Engineer: How does a nanobody grip a site where exposed greasy side chains lie between acidic residues and a polar tail? The target is the actinobacterial-type integration host factor from Corynebacterium.

Target sequence: MALPTLTPGQRKAALDAAHATRTARAQIKRNLKAGTLDPAQVLCSRGDKNIGGITVVQFIAALPRYGRARAKNICTELGIDPGKHLRALGDIQAFRLAHRITPTNKEN

Starting nanobody: QVQLVESGGALVQPGGSLRLSCAASGFISSGSIIRWYRQAPGKEREWVAGMLWRPNAASYEDSVKGRFTISRDDARNTVYLQMNSLKPEDTAVYYCNVVQTGTYWGQGTQVTVSS

Predicted starting complex, target first:
């Protein structure tokens, strides 16, 4: 049995939704890079459709002073597949990642 | 913006228990990282326990696992560290740490475990 073909209206709606998702994810990454979006908040909201599809390596690499090579090293250190989507992180993995990327230096 | 005040530190005998409190006087977001650290004289500050929000799962440094429990009371805007089966090596100043947009630390509370 072949899958049903989308109607022109269904196809347009799917393309618009995909574009909106790409745009939202790009903005999330820009805000992470700029330091205006808290990485722990992103991890706590990883069930959101725009956030959850970002991979762990993409998330880390979006942070200030992190590149893709450092992001992969952190994934290896934590035993996390760098291609794993954020939505698939368990609560303990999410904490360990947040803890690893958050400075321990005191600021009062 | 957020001020943290630890309390509950005391002198106790080995095997005793203490409950530390960290009262916050400001908004703590649901996406905050909440951590307890400790520092003994002449040693580097070390991580003890942490949680990301009100999760079912907290994480602990190996030497305190099974003896310490981190928890949070949202109504009181307070974080706790329940410490059981205390040992002399647990002697330290204990610090509460909250990270959200900013990084916040309390002043610390002294725990001394001695015969």
């Amino acid at each position: 049995m072949a899958l049903p073909t989308l109607t022109p209206g269904q196809r347009k709606a799917a393309l618009d939704a995909a574009h909106a998702t790409r745009t939202a994810r790009a903005q999330i990454k820009r805000n992470l890079k700029a330091g205006t979006l808290d990485p722990a908040q992103v991890l706590c909201s990883r069930g959101d459709k725009n956030i959850g599809g970002i991979t762990v390596v993409q998330f880390i690499a979006a942070l200030p002073r992190y590149g893709r090579a450092r992001a992969k090293n952190i994934c290896t250190e934590l035993g996390i597949d760098p291609g794993k989507h954020l939505r698939a992180l368990g609560d303990i993995q999410a904490f360990r990642l947040a803890h690893r990327i958050t400075p321990t230096n005191k600021e009062n | 913006q957020v001020q943290l005040v630890e309390s509950g530190g005391a002198l106790v005998q080995p095997g005793g228990s203490l409950r530390l409190s960290c009262a916050a006087s400001g908004f703590i977001s649901s996406g905050s990282i909440i951590r307890w650290y400790r520092q003994a004289p002449g040693k580097e500050r070390e991580w003890v326990a942490g949680m990301l929000w009100r999760p079912n799962a907290a994480s602990y440094e190996d030497s305190v696992k099974g003896r310490f429990t981190i928890s949070r009371d949202d109504a009181r805007n307070t974080v706790y560290l329940q410490m059981n089966s205390l040992k002399p090596e647990d002697t330290a100043v204990y610090y509460c740490n909250v990270v959200q947009t900013g990084t916040y630390w309390g002043q610390g509370t002294q725990v001394t475990v001695s015969s």

Analyst: It has to cover the nonpolar surface while satisfying the polar groups around it. Every structure and every change in binding here is a computational estimate, not a measurement. Numbering runs sequentially along each chain, not by an antibody scheme.

Engineer: Take the nanobody mutant Gly31→Asp/Ile33→Leu/Arg35→Gln/Ser59→Lys. In CDR1, Gly31 grazes the target around Gln41, Ile33 rests on target Ala40, Ala98 and Thr102, and Arg35 hydrogen-bonds to target His99 and the Pro103 backbone. CDR2's Ser59 meets target Phe95.

Analyst: The prediction is a large loss, with no reliable binding arrangement. Losing arginine's reach may matter, but the swaps cannot be separated.

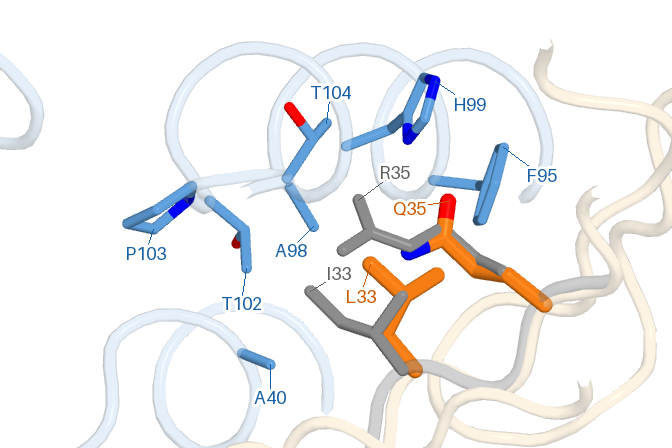
Ile33→Leu/Arg35→Gln overlaid on the starting pose near target Phe95, Ala98 and His99, with old side chains gray, new ones orange and target residues blue. Dashes in these pictures mark polar contacts in a single prediction; a bond that most other predictions lack is treated as absent in the text.

Engineer: And Ile33→Leu/Gln100→Lys/Thr103→Gln? In CDR3, Gln100 only brushes target Asp38, and Thr103 target Asn105.

Analyst: This is predicted to bind much more tightly and becomes the incumbent. Leu33 trades target Ala40 for Phe95, while Lys100 stays marginal. Gln103 lies along target Thr104 and Asn105, hydrogen-bonding to the backbone of target Pro103 and Asn105, although Arg35 loses its bond to that proline. Better nonpolar fit and a secured tail could both contribute.

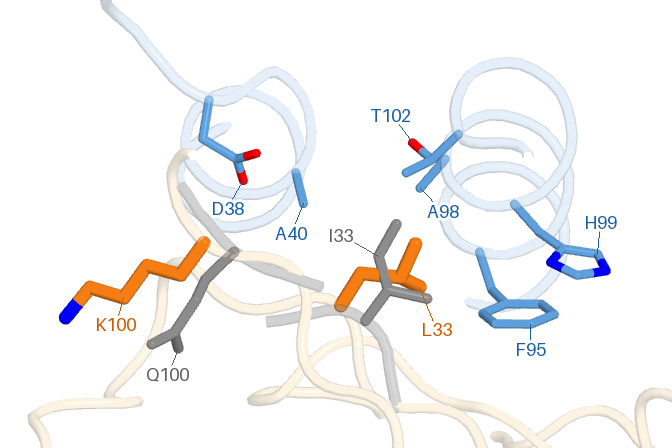
Ile33→Leu/Gln100→Lys with target Asp38, Phe95, Ala98 and Thr102.

Engineer: What about Ala58→Gly, at a CDR2 position without lasting target contact?

Analyst: It comes out ahead in the prediction and is kept. Gly58 only skims target Ile92, but the binder's Thr101 gains a backbone hydrogen bond to target Asp38. Added flexibility may let the nanobody settle differently.

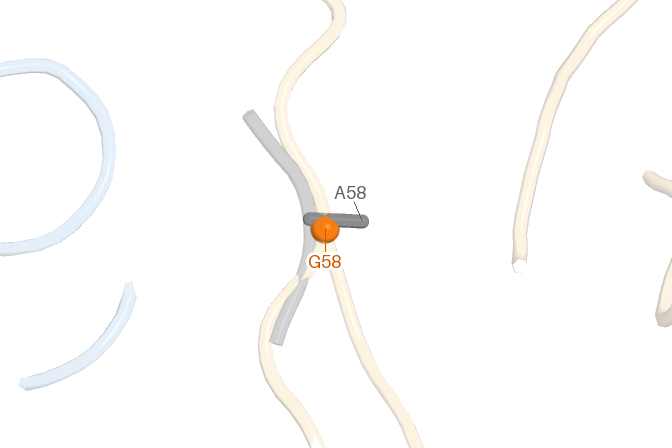
Ala58→Gly, with no target residue near enough to draw.

Engineer: Consider Gly31→Leu/Ile34→Tyr/Ala57→Arg/Thr101→Lys. Gly31 now shares a backbone hydrogen bond with target Gln41, Ile34 grazes target Phe95, Ala57 rests on target Asp91, and Thr101 has that new bond.

Analyst: Predicted binding is about level, so the incumbent stays. Arg57 forms a salt bridge with target Asp91 and Lys101 keeps the backbone bond, but position 31 loses its bond and Gln103's hold on the tail loosens. Gains and losses may cancel.

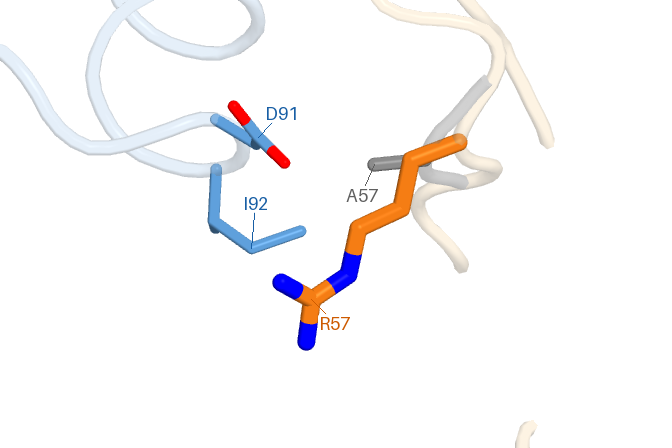
Ala57→Arg beside target Asp91 and Ile92.

Engineer: Ala57→Ser alone, against that same aspartate?

Analyst: The prediction hardly moves, and alanine stays. Serine makes the same contact, and its hydroxyl apparently adds little.

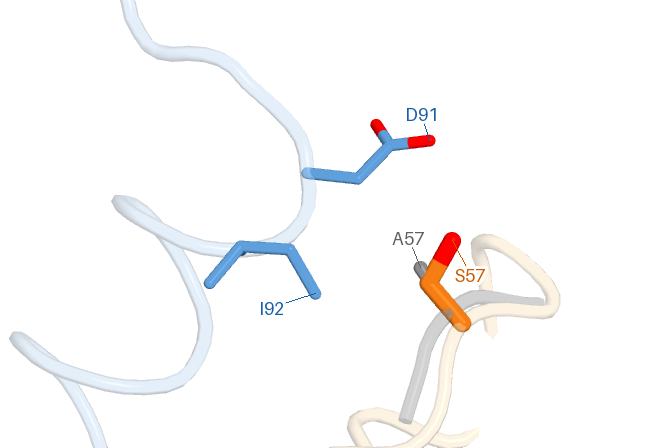
Ala57→Ser beside target Asp91 and Ile92.

Engineer: Gly50→Ser? That CDR2 glycine lightly touches target Phe95.

Analyst: It is predicted to bind far more weakly, with no dependable pose. Even a small side chain may crowd the phenylalanine or disturb the nanobody's own structure.

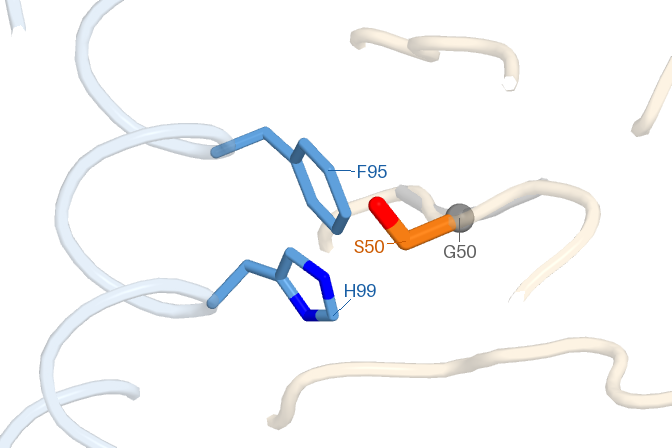
Gly50→Ser overlaid on the incumbent's pose, with target Phe95 and His99.

Engineer: How does Arg35→Asn/Pro55→Asp/Val99→Ser fare? Arg35 now lies against target Phe95 and His99, bonding to the histidine and the target's Thr102 backbone. Pro55 in CDR2 touches target Asp91, and Val99 in CDR3 target Thr102.

Analyst: It falls far behind in the prediction and finds no convincing pose. Asparagine may be too short to replace arginine, and Asp55 could repel target Asp91.

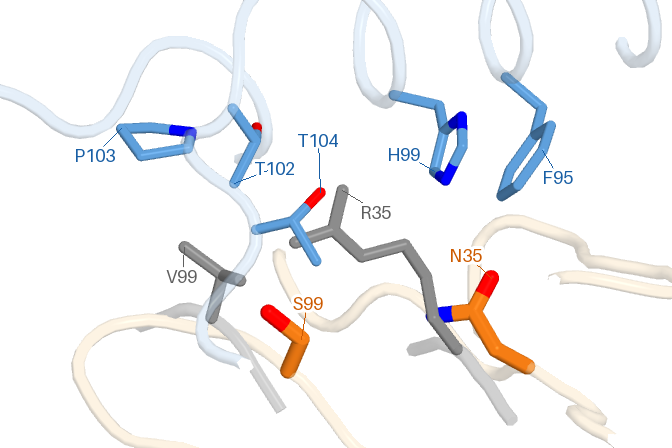
Arg35→Asn/Val99→Ser with target Phe95, His99 and Thr102.

Engineer: And Arg35→Leu/Gly50→Trp/Pro55→Gln/Ser59→Trp? All but Pro55 border target Phe95.

Analyst: A large predicted loss results, with the placement unresolved. Since position 50 does not accommodate even serine, tryptophan there is a likely culprit, though it is not isolated.

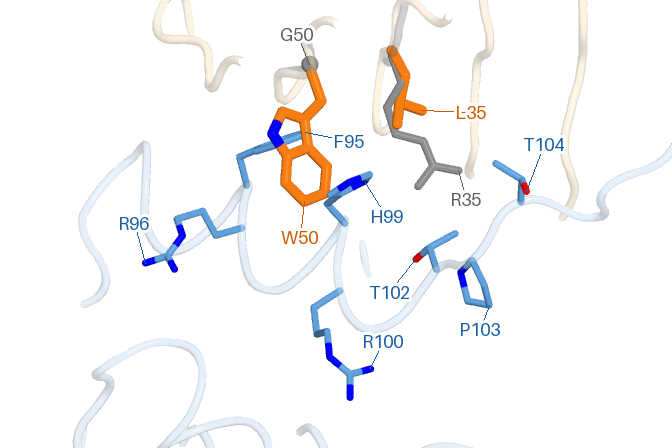
Arg35→Leu/Gly50→Trp overlaid on the incumbent's pose, with target Phe95, Arg96 and His99.

Engineer: Gln103→Leu changes the residue that hydrogen-bonds to the tail's backbone. What follows?

Analyst: The mutant is predicted to bind more weakly. Leucine touches target Thr104 and Lys106 but cannot make the amide's bonds, and the binder's framework Trp105 loses its bond to target Asn105. This stretch seems to need a polar partner.

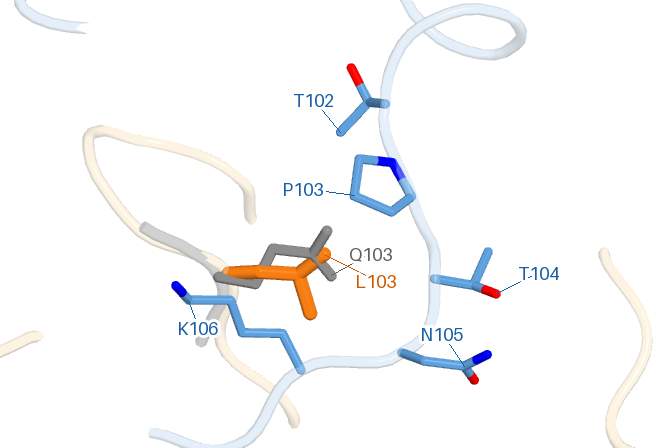
Gln103→Leu along target Thr102 through Lys106.

Engineer: Now Gly31→Arg/Ser32→Ala/Leu33→Asn/Gly58→Thr. Gly31 bonds to target Gln41, Ser32 skims target Ala40 and Cys44, Leu33 covers target Phe95, Ala98 and Thr102, and Gly58 grazes target Ile92.

Analyst: It comes out far behind in the prediction, without a trustworthy pose. A polar amide on that greasy patch is plausibly costly, as is undoing Gly58.

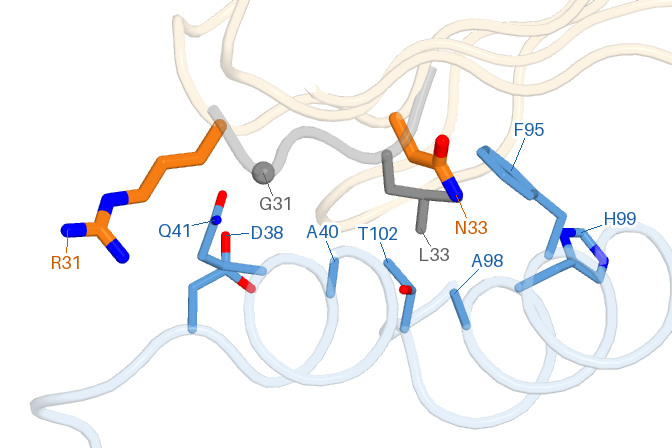
Leu33→Asn/Gly31→Arg with target Gln41, Phe95, Ala98 and Thr102.

Engineer: Ser30→Thr, where CDR1 just reaches target Cys44?

Analyst: Predicted binding is essentially unchanged, and serine stays. Threonine makes no persistent contact, suggesting a peripheral position.

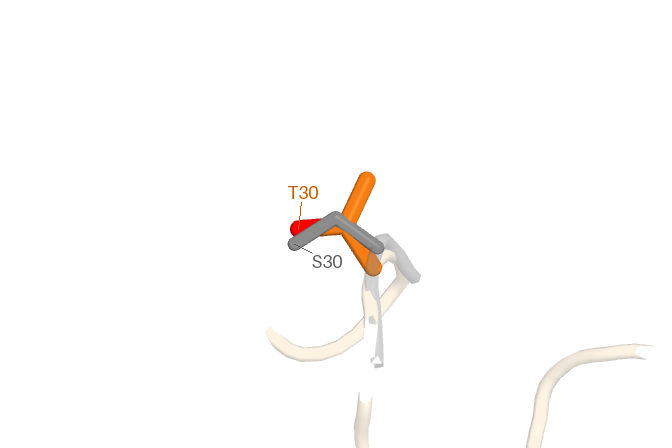
Ser30→Thr, with no target residue within drawing range.

Engineer: Ser32→Gly/Arg35→Leu/Ser59→Tyr? Ser32 skims target Ala40 and Cys44, Arg35 bonds to target His99 and Thr102, and Ser59 meets target Phe95.

Analyst: This is a predicted loss, though it keeps a pose. Leu35 still touches target Phe95 and His99, Tyr59 adds target Ile92, and framework Tyr37 picks up a bond to that histidine. But arginine's hydrogen bonds are gone and Leu33 leaves target Thr102, which may outweigh the additions.

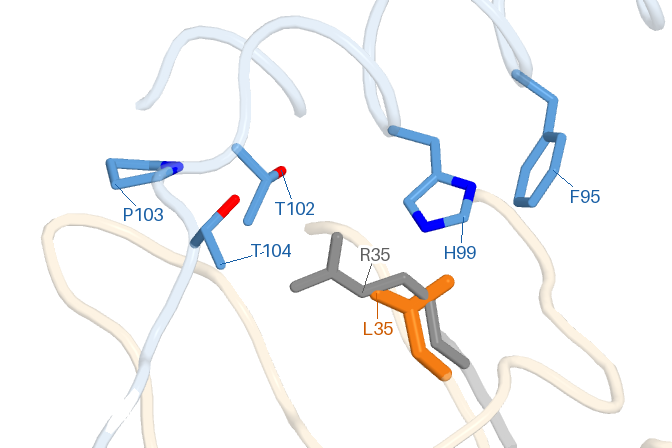
Arg35→Leu with target Phe95, His99 and Thr102.

Engineer: Gly50→Pro/Leu52→Tyr/Pro55→Leu? Gly50 borders target Phe95, Pro55 meets target Asp91, and Leu52 nestles among target Ala40, Cys44, Ala94 and Phe95.

Analyst: Binding is predicted to be much weaker, and no credible complex emerges. Proline may distort the strand, or tyrosine may overfill leucine's niche.

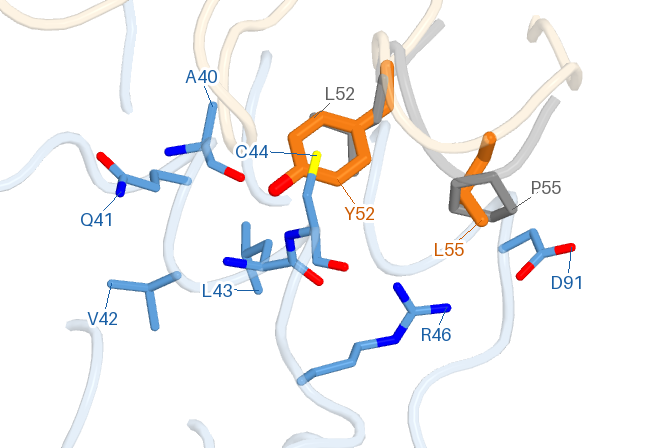
Leu52→Tyr/Pro55→Leu overlaid on the incumbent's pose, with target Ala40, Cys44 and Asp91.

Engineer: What does Val99→Ser do alone, given valine's contact with target Thr102?

Analyst: The prediction is a draw, so valine remains. Serine only grazes target Asp38, Ala40 and Thr102. Valine's contact seems dispensable, which points to Asn35 or Asp55 in the earlier mutant containing this swap.

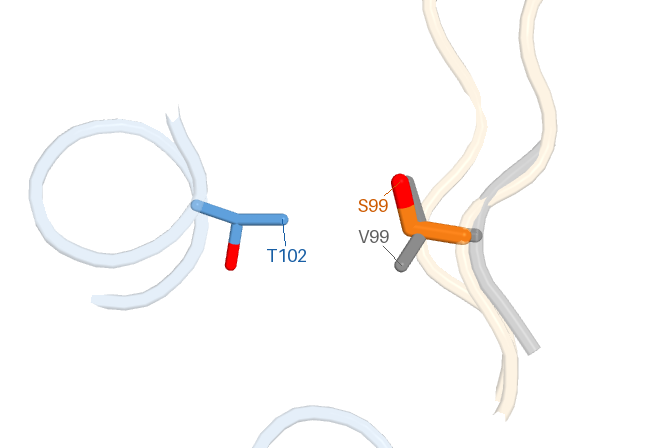
Val99→Ser beside target Thr102.

Engineer: Take Ser29→Leu/Arg54→Gly/Pro55→Ser/Thr101→Gly. Ser29 has no regular target contact, Arg54 brushes target Cys44, Pro55 meets target Asp91, and Thr101's backbone bonds to target Asp38.

Analyst: A predicted gain makes this the incumbent. Leu29 and Gly54 stay clear of the target, while Ser55 and Gly101 preserve their predecessors' contacts. Leu52 trades target Ala40 for Leu43 and Ala98, and Asn56's backbone bonds to target Asp91, though Gly31 loses its bond. A more pliable CDR2 may seat better, but no swap earns individual credit.

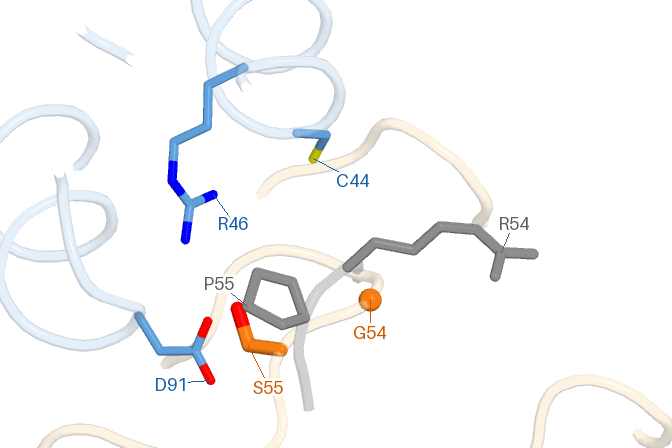
Pro55→Ser/Arg54→Gly with target Cys44, Arg46 and Asp91.

Engineer: Leu33→Thr, at the residue spanning target Phe95, Ala98 and Thr102?

Analyst: The predicted loss is large. Threonine retains only the phenylalanine, while Arg35, Tyr37 and Leu52 also shed contacts. Leucine's longer, nonpolar side chain probably supports the surrounding interface.

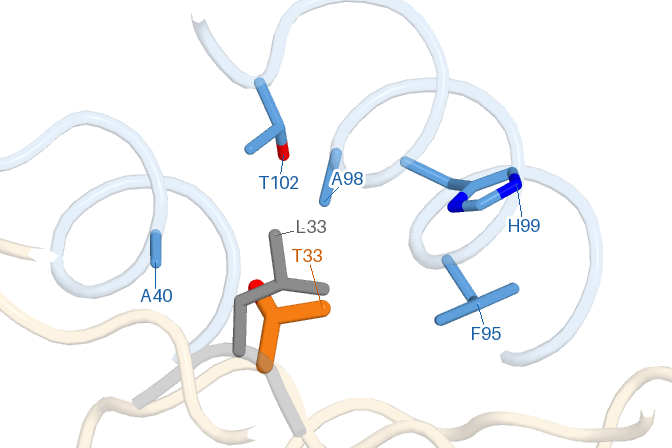
Leu33→Thr with target Phe95, Ala98 and Thr102.

Engineer: Met51→Trp? This CDR2 methionine scarcely meets target Phe95.

Analyst: The two are about even in the prediction, so methionine stays. Tryptophan's contact is equally faint, and Leu52 loses target Ala98. The extra bulk probably points away from the interface.

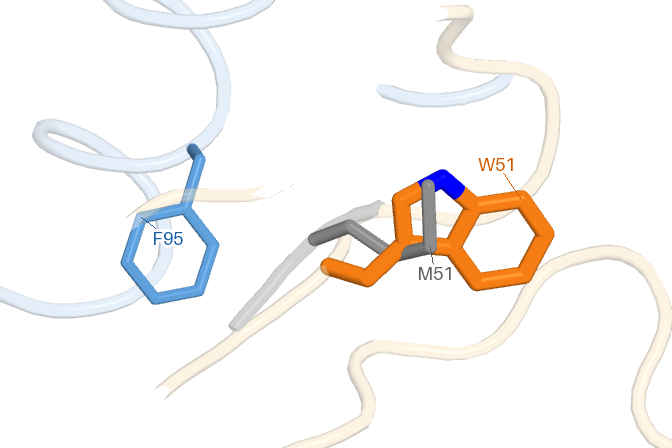
Met51→Trp near target Phe95.

Engineer: Which design leads overall?

Analyst: The incumbent, carrying Ser29→Leu/Ile33→Leu/Arg54→Gly/Pro55→Ser/Ala58→Gly/Gln100→Lys/Thr101→Gly/Thr103→Gln. It is predicted to bind far more tightly than the start, with a confidently modelled interface.

Final nanobody: QVQLVESGGALVQPGGSLRLSCAASGFILSGSLIRWYRQAPGKEREWVAGMLWGSNAGSYEDSVKGRFTISRDDARNTVYLQMNSLKPEDTAVYYCNVVKGGQYWGQGTQVTVSS

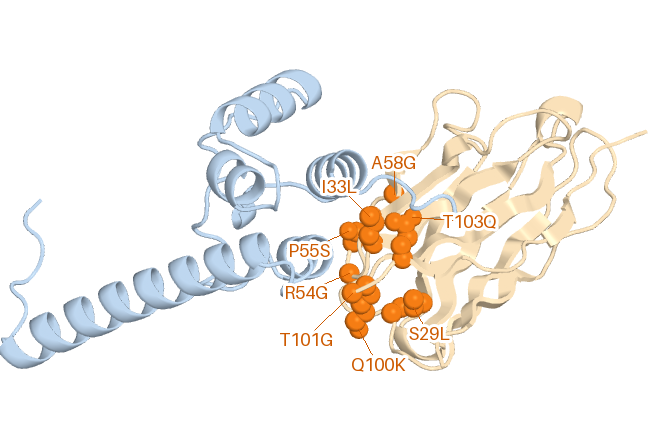
The final complex, target pale blue and binder pale orange, with side chains that differ from the start as orange spheres.

Engineer: So what does this target want?

Analyst: The predictions favor a nonpolar cover over target Phe95 and its neighbors, supplied by Leu33, Leu52 and framework Trp47, with glycine at 50 and 58. Around it they favor hydrogen bonds: Arg35 to target His99 and Thr102, Gln103 and Trp105 to the tail, and binder backbone to target Asp38 and Asp91.

They disfavor a short polar residue at 33, a side chain at 50, and leucine at 103. Every mutant lacking Arg35 also falls behind, though none changes it alone. Positions 30, 51, 57 and 99 tolerate their single swaps without predicted benefit.